# Designing a minibinder against trafficking protein particle complex subunit 6B

The target is trafficking protein particle complex subunit 6B from Eucestoda.

Target sequence: MAMHLIENMGCRIGQRSIERLTKNSPRFTSEIEIVKFICRGYWSHLFQKDINTLKTNNADVYVLIDTDFPYLARIEPSQLYNPNVEMILAFACGLLRGGLSSLGVSCIVNAEIPRIPTCNFAVCC

Starting binder: RRRRRRTRTDKEFLLMFLVLILRLADDDEEDREAIEEILEMVFRDTGDGEDIIRIARRLRRAMRT

The predicted pose of the binder on its target:
Amino acid sequence: MAMHLIENMGCRIGQRSIERLTKNSPRFTSEIEIVKFICRGYWSHLFQKDINTLKTNNADVYVLIDTDFPYLARIEPSQLYNPNVEMILAFACGLLRGGLSSLGVSCIVNAEIPRIPTCNFAVCC
Amino acid sequence: RRRRRRTRTDKEFLLMFLVLILRLADDDEEDREAIEEILEMVFRDTGDGEDIIRIARRLRRAMRT
Repeated sequence: MAMHLIENMGCRIGQRSIERLTKNSPRFTSEIEIVKFICRGYWSHLFQKDINTLKTNNADVYVLIDTDFPYLARIEPSQLYNPNVEMILAFACGLLRGGLSSLGVSCIVNAEIPRIPTCNFAVCC
Repeated sequence: RRRRRRTRTDKEFLLMFLVLILRLADDDEEDREAIEEILEMVFRDTGDGEDIIRIARRLRRAMRT
């Protein structure tokens, strides 16, 4: 499965989505304000819910925690390594990277599932 | 041969993923071509590939509104 193809599609879609969402909005004043918008306005647009918890090391790392990610809600624990799950995570990482990039934040995004249905997105800027 | 009870779970994932992609994607030719390539790769191993592809085409058609 070509996961970077899926991630790149997510990135393109994320860039366009952010551009539309912020067209008439004031400019953000800081990186943390951008990330907070990603957690609420952007995530709500994408998945009809907000990120549950934002953690940071107060430097260049943020962890966005979605404790009930809709695309994991129907997964049995035995199916955690299903390639379709990996594909959904790659797309979501792309959406985050593209959205952040469109707002001027260059970052690396990785996803993990500590337990179903929780998904953690690690953003390194 | 594929295991029959797992086919239903895979279809549910693929439907949720397709709905997300189709809701967010534009009419841009590059996005549509990439989506079609991914759909072929994703549905290659499913036992109900023809039904899933038919559903995906219906959803794609609805996107144009």

All structures and binding effects described here are predicted by computation, not measured in a laboratory.

## Helix 1 and the N-terminal loop

The first variant carries L14P, in binder helix 1, where leucine rests against target N84. Modeling suggests that the binder retains about the same affinity. Proline also reaches N84, which may be why it is tolerated. The starting design remains the running best.

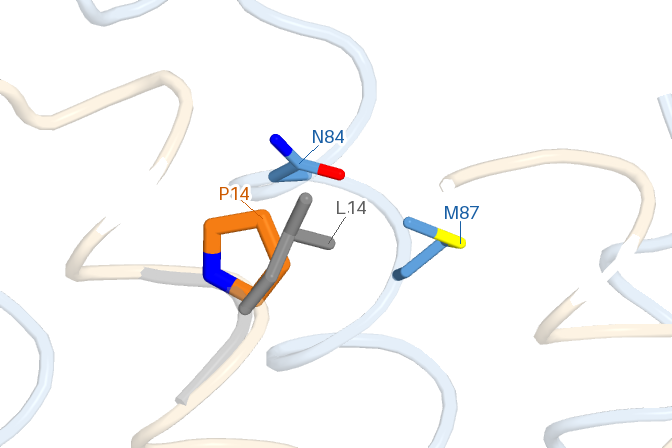
L14P beside target N84 and M87, with the old side chain gray, the new one orange and target residues blue. Dashes in these pictures mark polar contacts in a single prediction; the text goes by what most predictions agree on, which may be fewer bonds.

T7P replaces a threonine in the binder's N-terminal loop that has no steady target contact. Our model suggests that this mutation enhances recognition of the target. Proline lies against target E76, and binder R8 gains hydrogen bonds to the backbone of target A73 and R74. A stiffer loop plausibly helps align these bonds. T7P is carried forward.

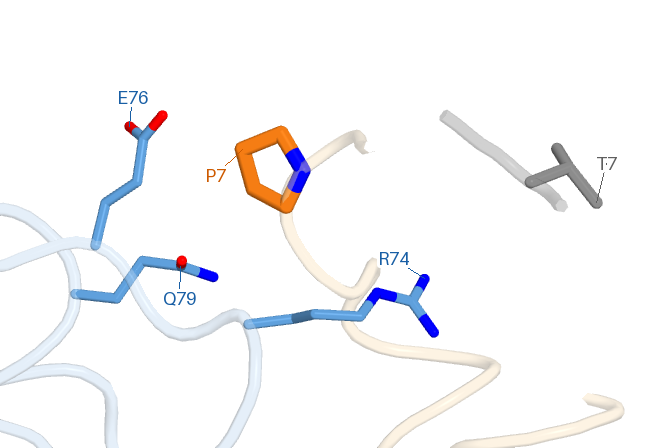
T7P with target R74, E76 and Q79, the old binder overlaid on the new pose.

Next come R6E, P7N and L20I. Binder R6 makes a backbone hydrogen bond with target R74, P7 touches target E76, and L20 meets target Y71 and F91. Predicted affinity is seemingly far lower than that of the running best. No reliable pose emerges, and the three mutations cannot be judged separately.

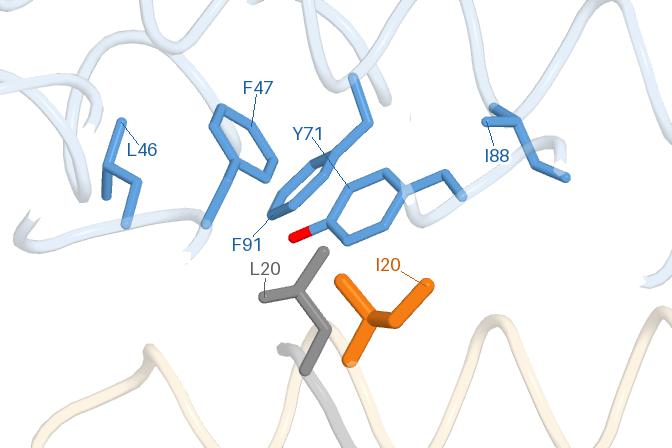
L20I with target L46, F47, Y71, I88 and F91.

## Helices 1 and 2 and the loop between them

M16E, E29P and A34I arrive together. Binder M16 touches target Y71; in helix 2, E29 has no steady partner and A34 touches target L5 and M9. Here the takeaway is that predicted binding improves. E16 only grazes target Y71 and R74, P29 stays free, and I34 keeps alanine's partners. Isoleucine may cover that nonpolar patch better, though its contribution is not isolated. All three mutations are kept.

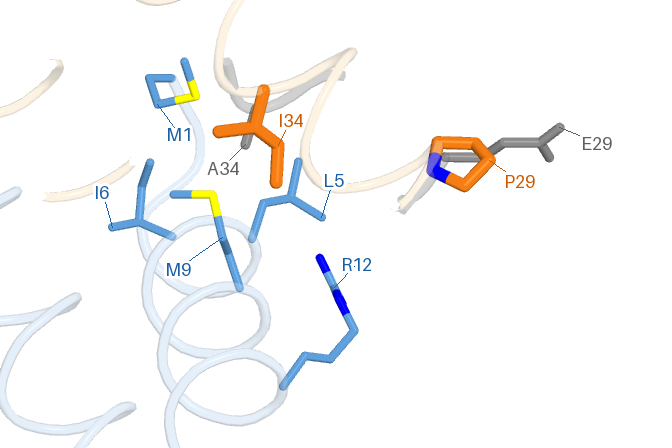
A34I and E29P with target M1, L5, I6, M9 and R12.

The next variant combines D10S, A25V and E30M. Binder D10 hydrogen-bonds to target N82 and N84, A25 sits against target I13, and E30 forms a salt bridge with target R12. When introduced into this binder, the mutations are predicted to impair binding severely. S10 bonds only to N84, V25 scarcely meets I13, and M30 lies against target R16. Binder D31 also trades R12 for target R20, so lost charge pairing at R12 may contribute.

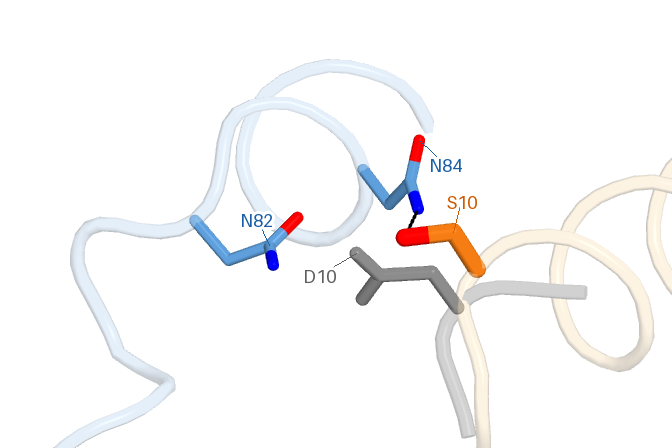
D10S with target N82 and N84.

Consider R23E, L24S and A25V. Binder R23 hydrogen-bonds to the backbone of target H45 and L46, L24 nestles among target I13, L46 and L95, and A25 also touches I13. Modeling suggests that the binder loses affinity. E23 loses those hydrogen bonds, S24 bonds to target L46 and Y71 but leaves I13 and L95, and V25 still meets I13. The pose shifts and the N-terminal loop sheds contacts, perhaps because the end of helix 1 is anchored differently.

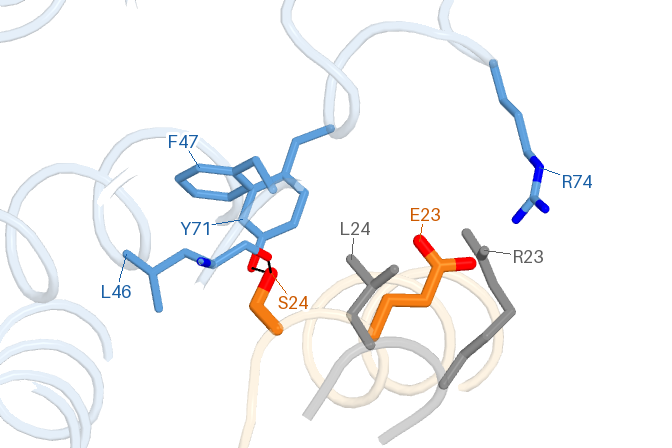
L24S and R23E with target L46, F47, Y71 and R74, the old binder overlaid on the new pose.

## The nonpolar face of helix 1

L20D changes a leucine lying among the rings of target F47, Y71 and F91. Our model suggests that it greatly hinders recognition, and no dependable pose is found. The likely reason is the cost of stripping water from a charged side chain in an aromatic pocket.

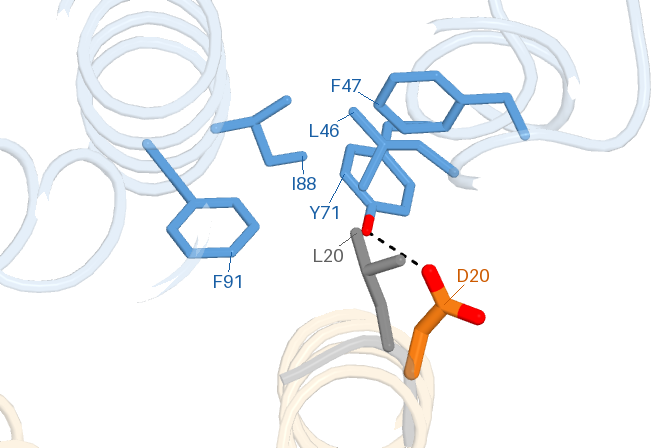
L20D with target L46, F47, Y71, I88 and F91.

L14A shortens the side chain that rests on target N84. This variant's computed affinity appears lower than that of the running best. Alanine makes no steady contact. Since proline keeps the N84 contact and is tolerated, reaching that residue probably matters more than being leucine.

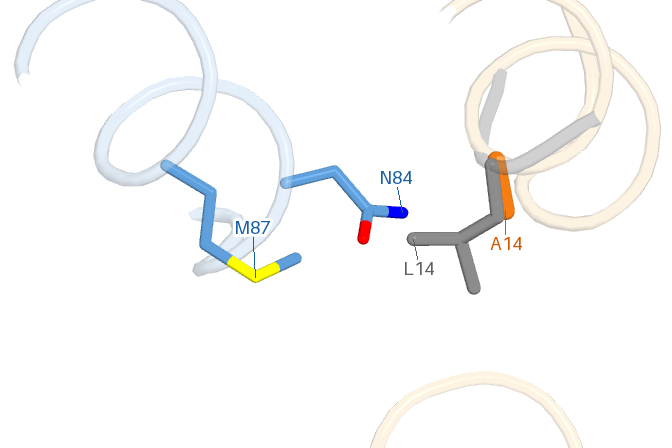
L14A with target N84 and M87.

R6L, L20H and D26E alter, respectively, the residues that bond to target R74, fill the aromatic pocket and form a salt bridge with target R20. The takeaway is that predicted binding deteriorates sharply. L6 loses contact, while E26 keeps the bridge. H20 hydrogen-bonds to target L46 and Y71 but no longer touches target F91. As with L20D, polarity may suit this pocket poorly, although the other mutations could share the blame.

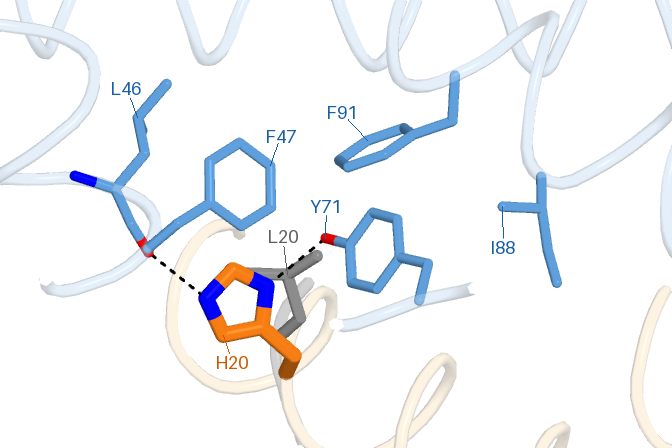
L20H with target L46, F47, Y71, I88 and F91.

F13W enlarges a ring seated against target I75, N84 and I88. In this binder, it is predicted to impair binding. Tryptophan keeps those partners, adds target Y71 and V85, and bonds to the N84 backbone, while binder R8 loses its bond to Y71. The larger ring may crowd the site: more contacts need not mean a better fit.

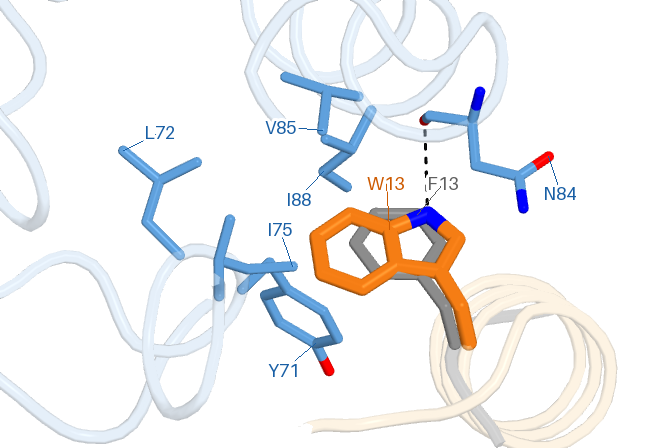
F13W with target Y71, L72, I75, N84, V85 and I88.

## Helix 3 and the N-terminal loop

R64N changes a helix 3 residue with no lasting target contact. Modeling suggests that the binder keeps roughly the same affinity. Asparagine makes no steady contact either, as expected away from the interface, and the running best is unchanged.

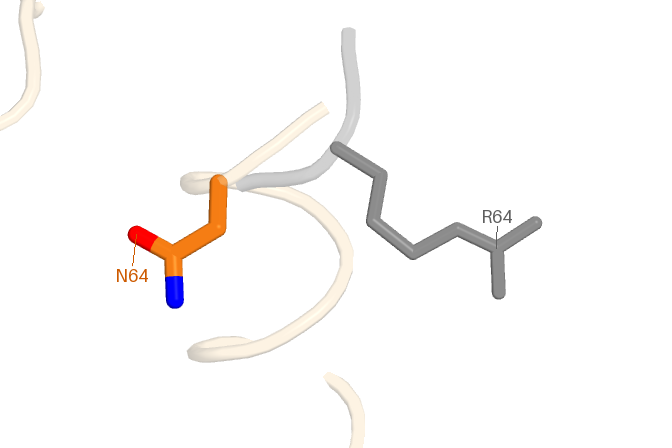
R64N, with the old binder overlaid on the new pose and no target residue near enough to draw.

Now take R4G, R8L and M63I. Binder R4 and M63 lack steady partners, whereas R8 hydrogen-bonds to target P70, Y71, A73, R74 and Q79, with its positive charge near that of R74. Our model suggests that the combination enhances recognition. L8 keeps only the backbone pairing and packing with R74, G4 brushes that residue, and I63 stays free. Relief of charge repulsion is a plausible reason, but no single mutation can be credited. All three join the running best.

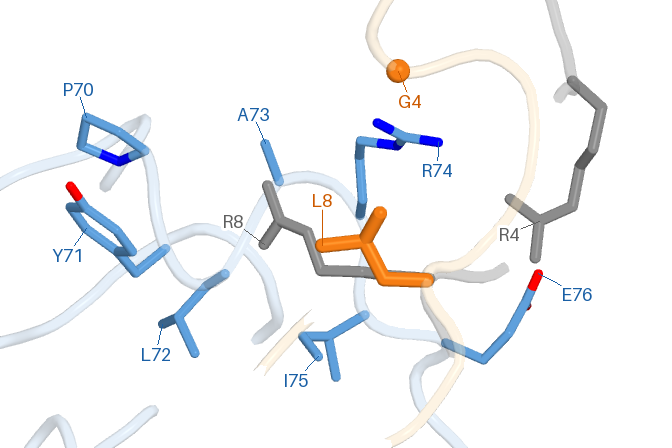
R8L and R4G with target P70, Y71, L72, A73, R74, I75 and E76.

## Helix 1 and its flanking loops

F13N, F17M and D28N follow. Binder F13 contacts target I75, N84 and I88, F17 contacts target M87, I88 and F91, and D28 pairs with target R16. Modeled affinity is seemingly lower than that of the running best. N13 hardly reaches the target, M17 loses F91, and N28 cannot form the salt bridge. Lost aromatic packing and lost charge pairing could both contribute.

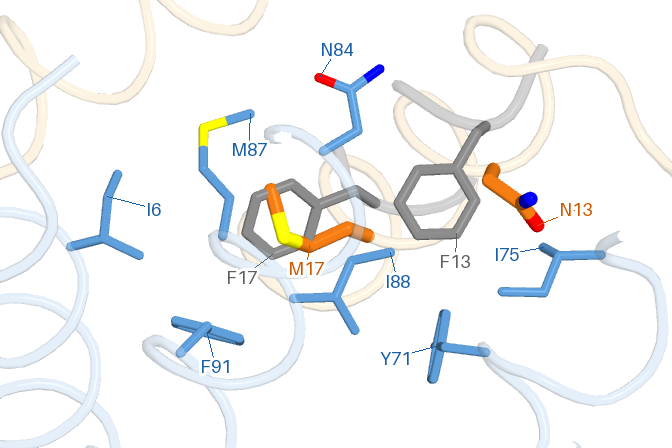
F17M and F13N with target I6, Y71, I75, N84, M87, I88 and F91.

Another variant carries R6Q, I21L and R23S. Binder R6 bonds to target R74, I21 touches target M9 and F91, and R23 bonds to the backbone of target H45 and L46. The takeaway this time is that predicted binding deteriorates greatly. Q6 and L21 keep their partners, but S23 has none, and nearby binder L24, A25 and D26 each give up an interaction. Losing arginine's long reach is a likely cause, though it is not tested alone.

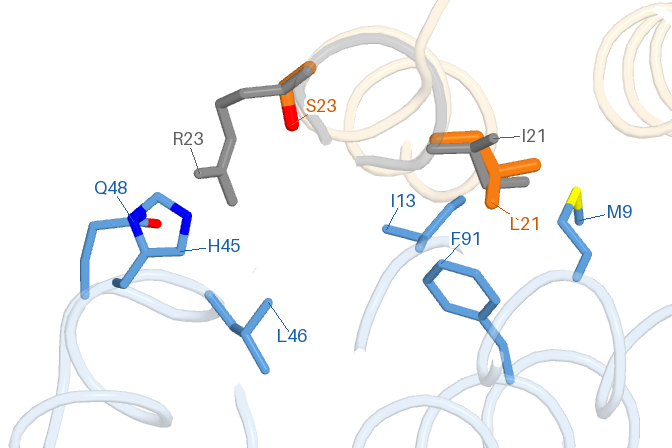
I21L and R23S with target M9, I13, H45, L46, Q48 and F91.

## Helix 3 and the loop after helix 1

D51E lengthens an acidic helix 3 residue that has no steady target contact. When introduced into this binder, it improves predicted binding and is carried forward. E51 has no steady partner either, so the contacts do not explain the gain. Glutamate's greater preference for helices might play a part.

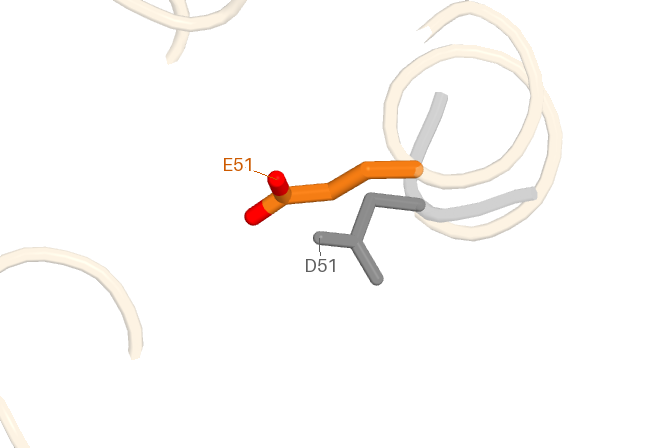
D51E, with no target residue near enough to draw.

A25V, now alone, enlarges the loop residue that sits against target I13. Modeling suggests that the binder suffers a large loss of affinity. Valine only grazes I13, and distant binder R6 and L8 lose their backbone bonds to target R74, although other contacts form. A branched side chain may change how the binder seats, which could also affect both earlier variants containing A25V.

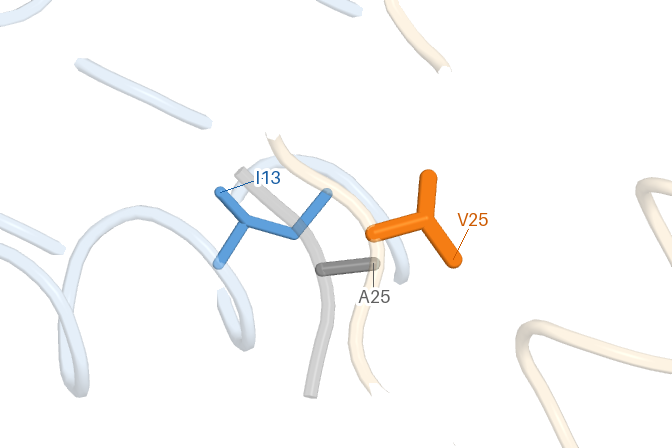
A25V with target I13.

## The whole interface

The overall best design carries R4G, T7P, R8L, M16E, E29P, A34I, D51E and M63I. It is predicted to bind far better than the starting design, and its interface is modeled with confidence.

Final binder: RRRGRRPLTDKEFLLEFLVLILRLADDDPEDREIIEEILEMVFRDTGDGEEIIRIARRLRRAIRT

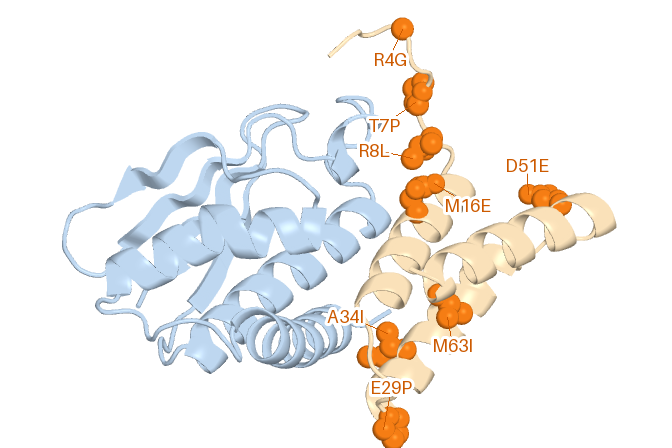
The final complex, with the target pale blue, the binder pale orange and side chains that differ from the start as orange spheres.

The predictions favor a nonpolar face on binder helix 1: phenylalanines at 13 and 17 around target I88, leucine at 20 among target F47, Y71 and F91, and aliphatic residues at 21 and 24. They also favor a residue at 14 that reaches target N84, arginine at 23 for the backbone of target H45 and L46, and a small alanine at 25.

Around this core, the favored design sets acidic binder residues 26, 28, 30 and 31 against target R12, R16 and R20, and binder I34 against target M1, L5 and M9. Its N-terminal loop places P7 on target E76 and pairs the backbone of an uncharged L8 with target R74.

Single mutations argue against aspartate at binder position 20, valine at 25, tryptophan at 13 and alanine at 14. Less directly, the predictions for combined mutations discourage replacing binder R23, making the nonpolar face polar, or removing the acids that meet the target's arginines.